Reading a nanobody interface against a bacterial DUF4911 protein

The target is a bacterial DUF4911 domain-containing protein, possibly just one domain of it. Its site combines strands bearing many hydrophobic side chains with neighbouring helical surface rich in charged ones.

The target sequence is: MENTKQDNKLLHMVIRVPKKESAFTYFTLESNEGLCFYSTLQESMGQGHRDIDITAHITFKEEVEALLKNLEKSIQIEYLLSEIIEDKS

The binder, a nanobody of 119 residues, starts as: EVQLLESGGGEVQPGGSLRLSCAASGFTLSFAILSWYRQAPGKQREWVSHIGPFGDTKYAESVKGRFTISRDNAKNTLYLQMSSLRAEDTAVYYCARSRRYGGTSGYVWGQGTLVTVKP

Folding the sequences together gives this model.
């Protein structure tokens, strides 16, 4: 059997949200414990927006999509980066 | 290495159709943020269409209803189906991958493919 794809790959995204919506966005991400890791990118501090780095295991792709689509009902999201990367750990 | 290669350009009559292809290598296209741009002689490069990580599409108003962006994940290829072509669509068409990430941002560009609409 070929090496499994699931243990080797992560979704990596950077999204942009309005600064006023950042607390709601963080709350939503935190409320989905175990789904993804996120952090705010330092270069967006002091701007009218927040750029949020999100990493999730590839097997959660559909759940991440559903979460972000649900957020889009309430907030403006701009997608700055979206890629599949190798899990180096 | 990440590369994009456009093809499918050519000469076509007004009202005609063409399908442009953009073959991607060095990355998985299915989750990427991808766009088509075009540049007519003497003009700035302008955005035409984009497809997001989850398949959502957007179009410039000047091409809406006439152009369709899509991707084939199995072939790792982005497409632009163009119909009802007009003289003002004459341009070099570029595909691009967006990487606006961290402290560095930019695009990865293909070489371009020429579309000429001539009566």

All structures and effects on binding described here are computed predictions, not laboratory measurements. Residues are numbered sequentially along each chain, without an antibody numbering scheme.

In the starting model, the binder's Phe31 and Ile33 in CDR1 lie along the target's Tyr79 to Ile84 strand. Phe54 in CDR2 sits where the strands meet a helix, and CDR3 brings in Arg97, Arg99, Arg100 and Tyr101. Each trial mutates the best binder so far, called the working design, and is compared with it.

Would F31H with F54R be considered an affinity-maturing change? No, predicted affinity falls sharply. The binder's Phe31 rests against target residues including Leu11, Met13 and Ile84, while Phe54 meets the target's Met13, Leu68 and Tyr79. The variant cannot be placed reliably, so its contacts are unknown. More polar side chains probably suit these greasy surfaces poorly, though the two effects cannot be separated.

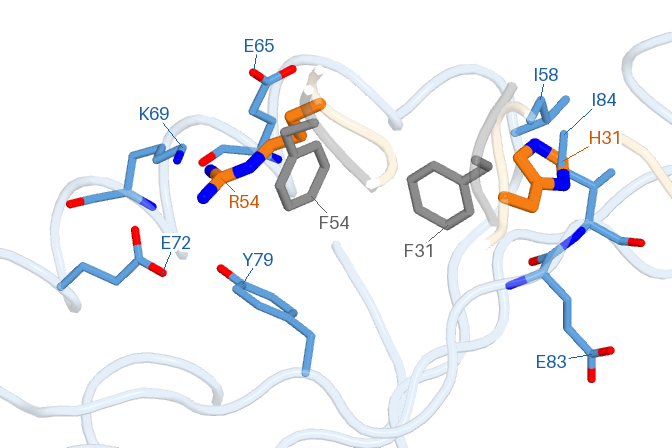
F31H and F54R are overlaid on the earlier pose, with old side chains gray, new ones orange, and target residues including Glu65, Tyr79 and Ile84 blue. Each close-up shows one of several predicted models, with close polar atoms joined by dashes; the description keeps to bonds found in a majority of the models.

Is it fair to claim that F54E alone makes a better binder? No, it is predicted to bind far worse, with no dependable pose. Glutamate puts a negative charge where the ring touched the target's Met13, Leu68 and Glu65, so lost hydrophobic contact and repulsion are both plausible costs.

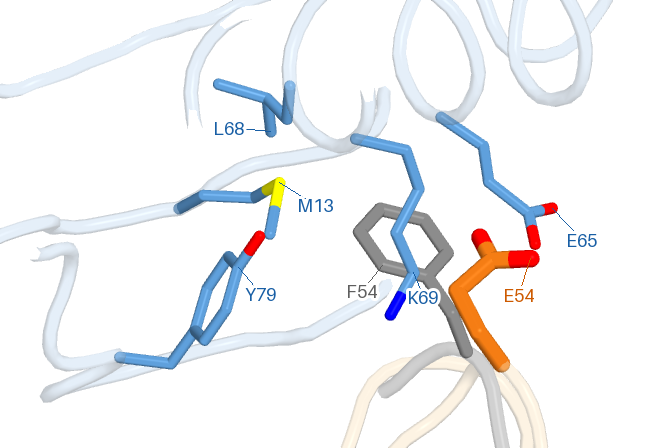
F54E is overlaid on the earlier pose among target Met13, Glu65, Leu68, Lys69 and Tyr79.

Do F31N and Y101S make this a weaker binder? Yes, much weaker in the prediction, which settles on no clear arrangement. Small polar groups replace both the CDR1 ring and the CDR3 ring that lay against the target's His12, Val14 and Leu81. Either loss could leave nonpolar surface uncovered.

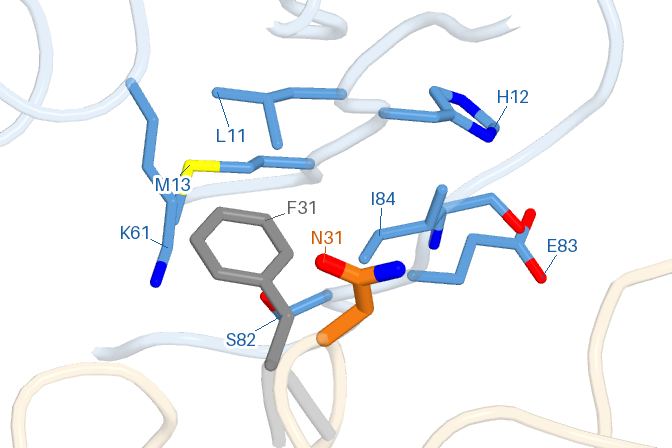
F31N is overlaid on the earlier pose near target Leu11, Met13, Lys61 and Ile84.

Is a variant with S30D and A32E likely to gain or lose affinity? It is predicted to gain, and both mutations enter the working design. The old CDR1 residues only grazed the target. Now Asp30 forms a salt bridge with the target's Lys61, and Glu32 lies against the target's Glu83.

Elsewhere, the binder's Tyr101 gains a hydrogen bond to target Glu43, while Thr28 leaves target Ile84 and Arg97 loses its bridge to target Glu83. The new charge pair is an appealing explanation, but neither mutation is tested alone.

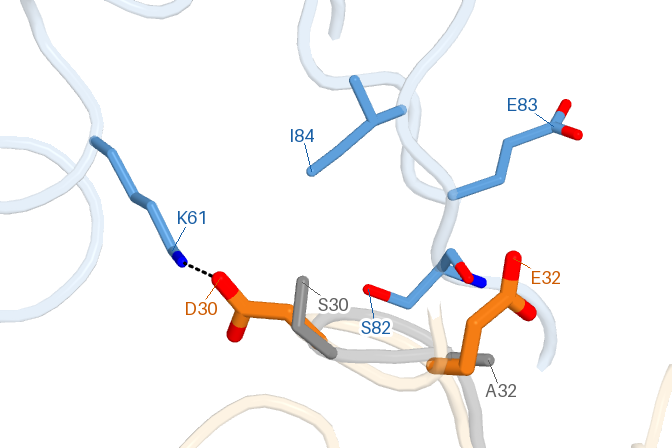
S30D and A32E are shown with target Lys61, Ser82, Glu83 and Ile84.

Are F31S, I33Y and S98L together expected to enhance or reduce affinity? They are expected to reduce it greatly, and the pose becomes uncertain. Serine removes the Phe31 ring, while tyrosine may crowd the place where Ile33 meets target residues Tyr79 to Ser82. Ser98 in CDR3 only brushed target Leu80, and its share in the result is unknown.

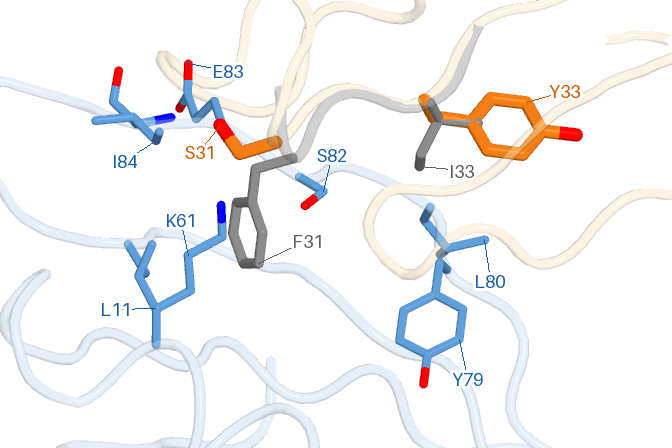
I33Y and F31S are overlaid on the earlier pose near target Leu11, Tyr79, Ser82 and Ile84.

Would F31M, F54Y and S98V mature affinity? No, they erode predicted affinity severely and leave no trustworthy pose. Methionine stays hydrophobic but lacks the flat face of Phe31, and tyrosine adds a hydroxyl where Phe54 meets target Met13 and Leu68. Shape may matter as much as general character here, although the branched valine could also disturb CDR3.

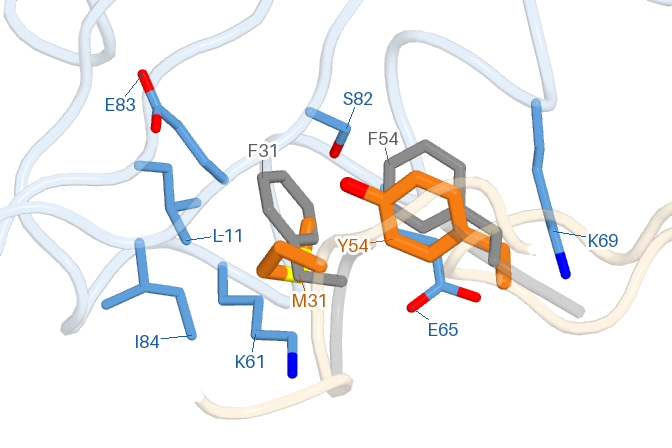
F31M and F54Y are overlaid on the earlier pose near target Leu11, Lys61, Glu65 and Lys69.

Should we agree that the S105V variant binds better than the working design? Yes, it is predicted to, and valine is carried forward. Neither residue at this CDR3 position touches the target steadily in this comparison, so direct contact does not explain the gain. The binder's Tyr101 does trade target Glu43 for a hydrogen bond to target Asp53 and contact with Leu81, which suggests a shift in the loop.

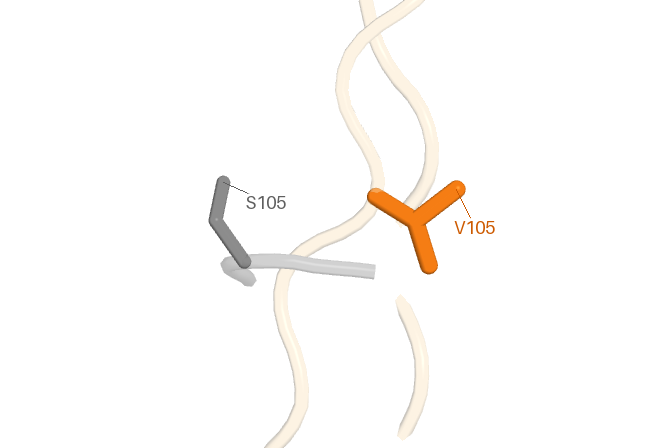
S105V is shown with the old binder laid onto the new pose and no target residue near enough to draw.

Do F54L and R100H weaken the binder? Yes, modelled binding is far weaker, with no reliable placement. Leucine offers less surface than the Phe54 ring. Arg100 had a salt bridge to target Glu78 and a backbone hydrogen bond to Leu80, though it also sat near the target's like-charged Arg16. A mostly neutral histidine would probably give up that bridge.

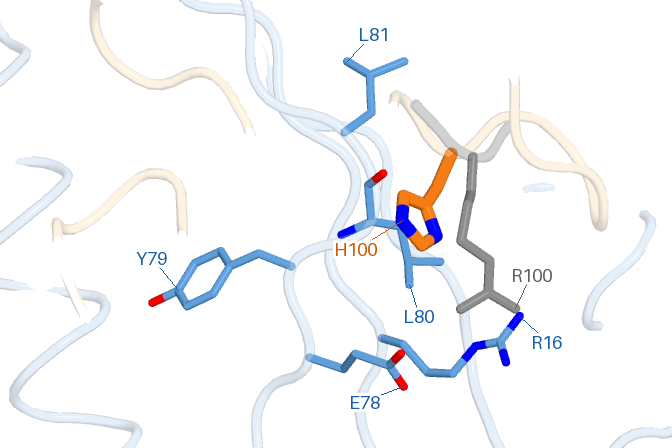
R100H is overlaid on the earlier pose near target Arg16, Glu78 and Leu80.

Is Y101G likely to gain or lose affinity? A large loss is predicted, and the binder's position becomes unclear. Tyr101 covered the target's Val14, Leu41 and Leu81 and hydrogen-bonded to its Asp53. Glycine has no side chain to do either job and may also loosen CDR3.

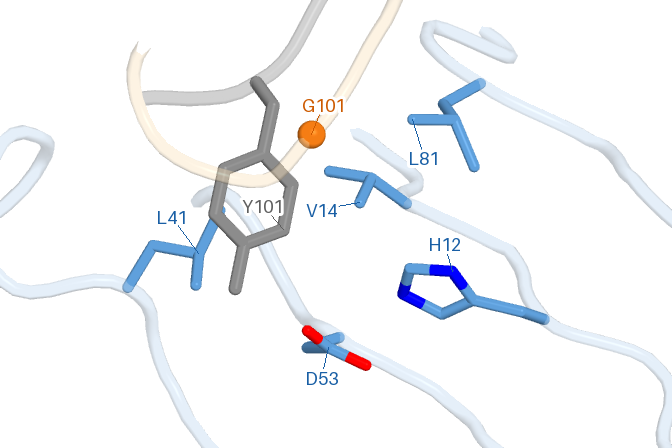
Y101G is overlaid on the earlier pose near target Val14, Leu41, Asp53 and Leu81.

Should F31Y with R99E enhance or reduce affinity? The pair is expected to reduce it heavily, and no convincing complex emerges. Arg99 formed a salt bridge with target Glu83, which glutamate would likely repel. The added hydroxyl at binder position 31 may also fit poorly, but this trial cannot show that separately.

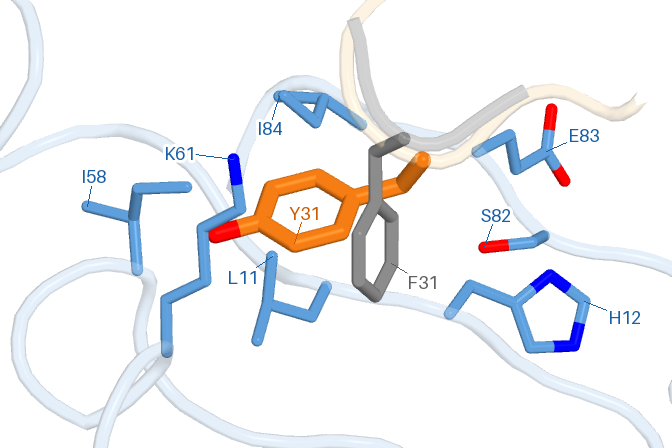
F31Y is overlaid on the earlier pose near target Leu11, Ile58, Lys61 and Ile84.

Would I33L count as affinity maturation? No, computed affinity drops steeply, and the pose is no longer well defined. Leucine has the same atoms as isoleucine but branches one carbon farther out. The fit against the target's Tyr79, Leu80, Leu81 and Ser82 therefore seems to depend on precise shape, or else that shape helps to hold CDR1 in place.

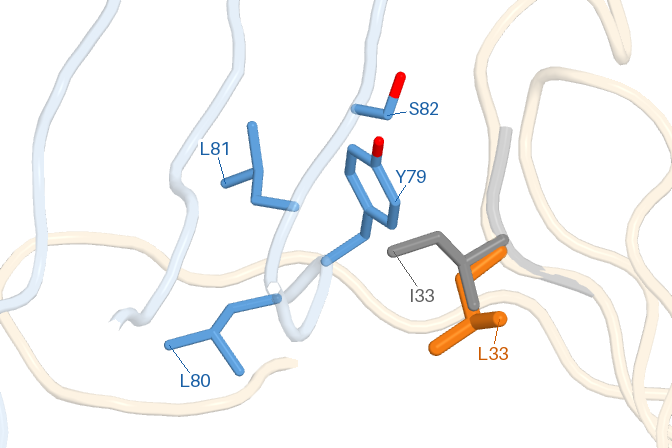
I33L is overlaid on the earlier pose beside target Tyr79, Leu80, Leu81 and Ser82.

Can we call the Y101V variant a better binder? No, it is predicted to bind worse, though the drop is smaller than with glycine. Valine still touches the target's Val14 and Leu81 but loses Leu41 and the hydrogen bond to Asp53. The binder's Arg99 also sits less snugly against target Glu83. A small hydrophobe apparently does only part of the tyrosine's work.

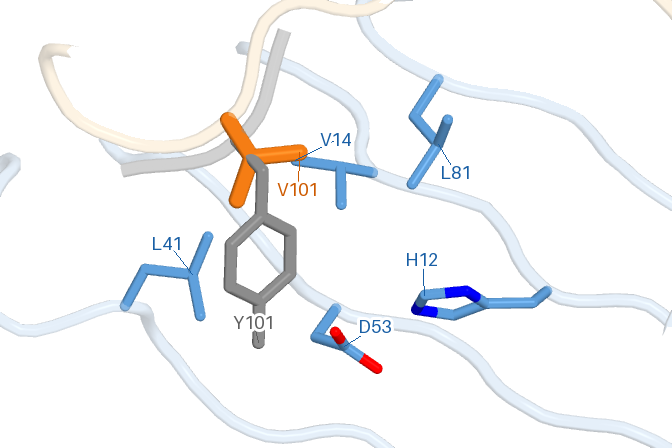
Y101V is shown with target His12, Val14, Leu41, Asp53 and Leu81.

Do R99Y and G102N make the binder weaker? Yes, far weaker by prediction. Tyr99 stays against target Leu81 but cannot keep the salt bridge to Glu83, and Asn102, like the glycine before it, only skims the target around Leu41 and Glu43. The lost bridge is a plausible cause, even though the binder's Arg97 regains its own bridge to that glutamate and Tyr101 picks up target His12.

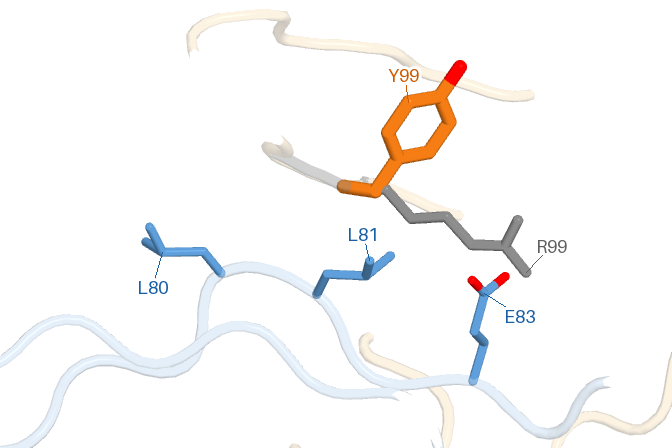
R99Y is shown with target Leu80, Leu81 and Glu83.

Is a variant with L29I, R100Y and Y101R likely to gain or lose affinity? It is predicted to gain, and all three mutations join the working design. Tyr100 takes over the target patch of Val14, Leu41 and Leu81, also touches Leu80, and hydrogen-bonds to Asp51. Arg101 makes no lasting contact, and neither does binder position 29 before or after.

Moving the ring probably keeps the patch covered while removing a positive charge near target Arg16, at the price of the old bonds to target Glu78 and the Leu80 backbone. The binder's Thr28 and Arg97 recover their starting contacts, Arg99 keeps only its salt bridge, and Glu32 brings its charge close to target Glu83. No single mutation can take the credit.

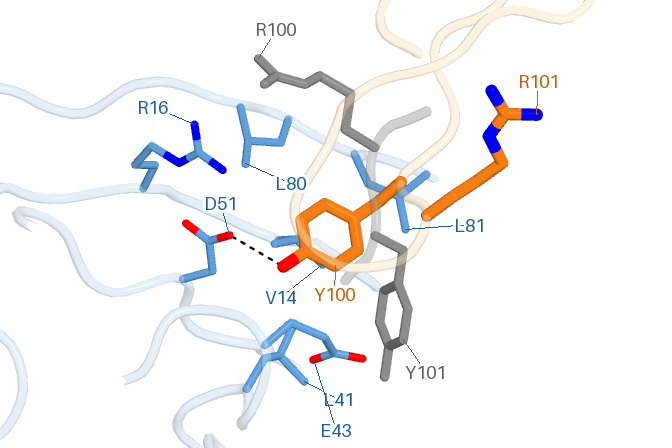
R100Y and Y101R are shown with target Val14, Arg16, Leu41, Asp51, Leu80 and Leu81.

Are I33F, R99Y and Y100W expected to be enhancing or reducing? They are expected to reduce affinity greatly, with no credible pose. Phenylalanine enlarges a position that did not tolerate even leucine, Tyr99 removes a charge paired with target Glu83, and tryptophan lacks the hydroxyl that Tyr100 offers target Asp51. Any of these could contribute.

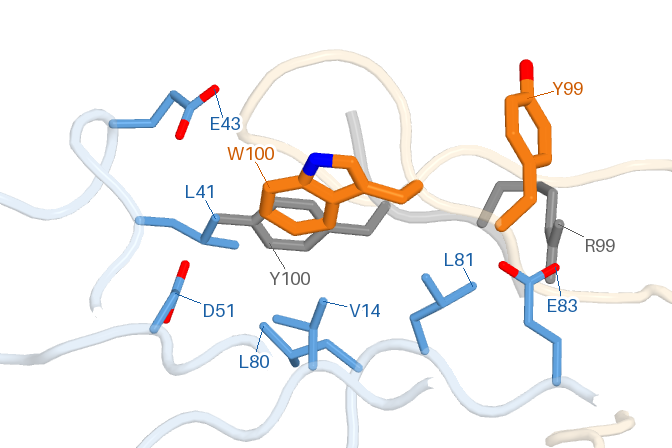
Y100W and R99Y are overlaid on the earlier pose near target Val14, Asp51, Leu81 and Glu83.

Would R99H alone be an affinity-maturing change? No, it lowers predicted affinity. The salt bridge to target Glu83 disappears, and histidine makes only glancing contact with the target's Leu80 and Leu81. With no other mutation involved, this is the clearest sign that arginine's reach and charge are useful here.

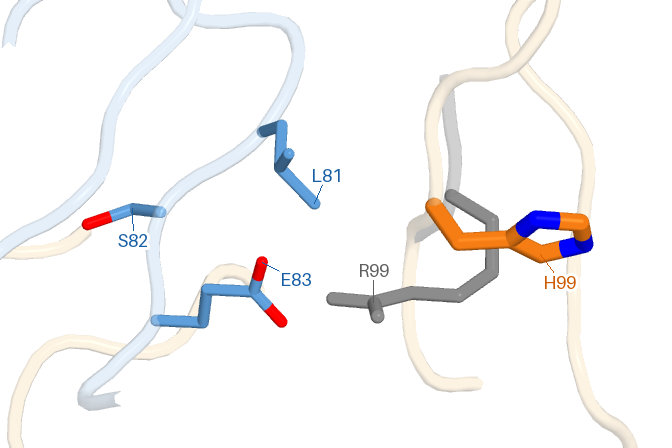
R99H is shown with target Leu81, Ser82 and Glu83.

Does the claim hold that R99N with Y100K improves on the working design? No, modelled binding is far worse. Asn99 touches target Leu81 but forms no salt bridge, and Lys100 keeps only target Leu80 from the tyrosine's patch. The binder's Thr28, Gly103 and Val105 lose contacts too. Its Arg101 now pairs with target Glu83, which apparently cannot make up the difference.

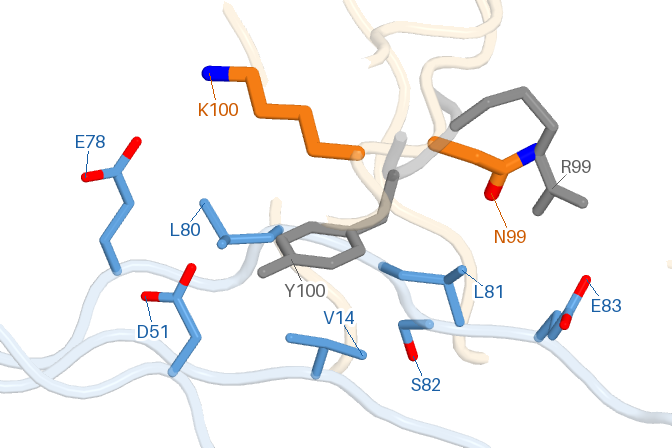
Y100K and R99N are shown with target Val14, Asp51, Leu80, Leu81 and Glu83.

Do F54H and R99M make this a weaker binder? Yes, it is predicted to be much weaker, and its placement is unresolved. Histidine keeps a ring but is smaller and more polar, probably a poor match for the target's Met13, Leu68 and Tyr79. Methionine keeps much of arginine's length but offers target Glu83 no charge.

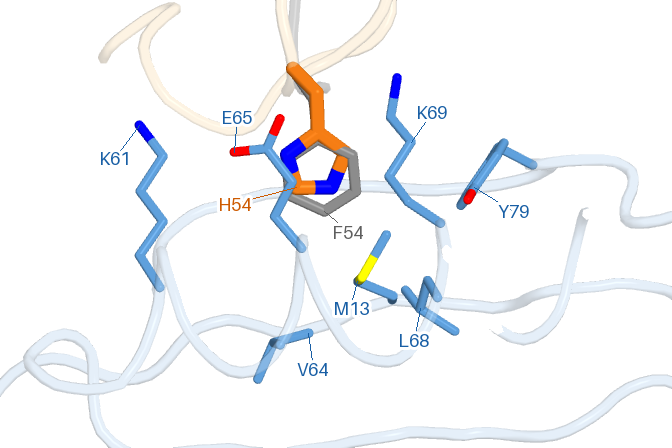
F54H is overlaid on the earlier pose among target Met13, Glu65, Leu68 and Tyr79.

The best design overall carries L29I, S30D, A32E, R100Y, Y101R and S105V. It is predicted to bind far better than the start, and its interface is modelled with confidence.

Its sequence is: EVQLLESGGGEVQPGGSLRLSCAASGFTIDFEILSWYRQAPGKQREWVSHIGPFGDTKYAESVKGRFTISRDNAKNTLYLQMSSLRAEDTAVYYCARSRYRGGTVGYVWGQGTLVTVKP

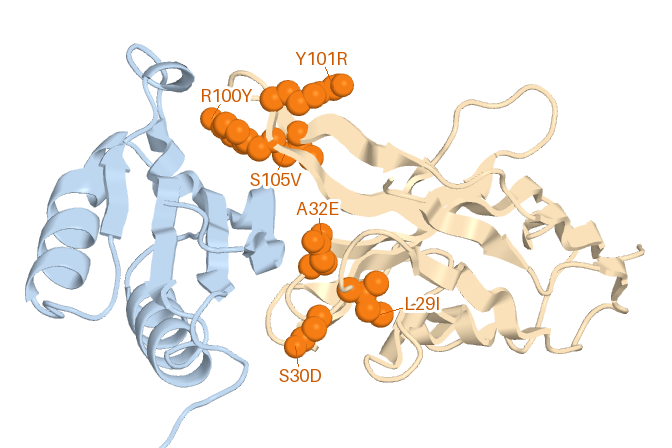
The whole final complex is shown with the target pale blue, the binder pale orange, and side chains that differ from the start as orange spheres.

Against this target, the predictions favor a closely fitted hydrophobic centre. The binder's Phe31 lies against target Leu11, Met13 and Ile84, with a backbone hydrogen bond to Ser82. Its Ile33 follows the target's Tyr79 to Ser82 stretch, and its Phe54 meets target Met13, Leu68 and Tyr79. Every variant altering these residues fares far worse, although Phe31 is never changed alone. The predictions also favor a CDR3 tyrosine over the target's Val14, Leu41 and Leu81, hydrogen-bonded to a nearby aspartate, and the best design supplies it from position 100.

Around that centre they favor complementary charges: Arg99, alongside Arg97, for target Glu83, Asp30 for target Lys61, and the untested Asp56 for target Lys69. Valine is preferred to serine at binder position 105, where it ends up against target Leu80. The changes they disfavor are making the central rings polar, leaving the tyrosine's patch uncovered, removing the positive charge at position 99, and reshaping Ile33, even into a side chain as similar as leucine.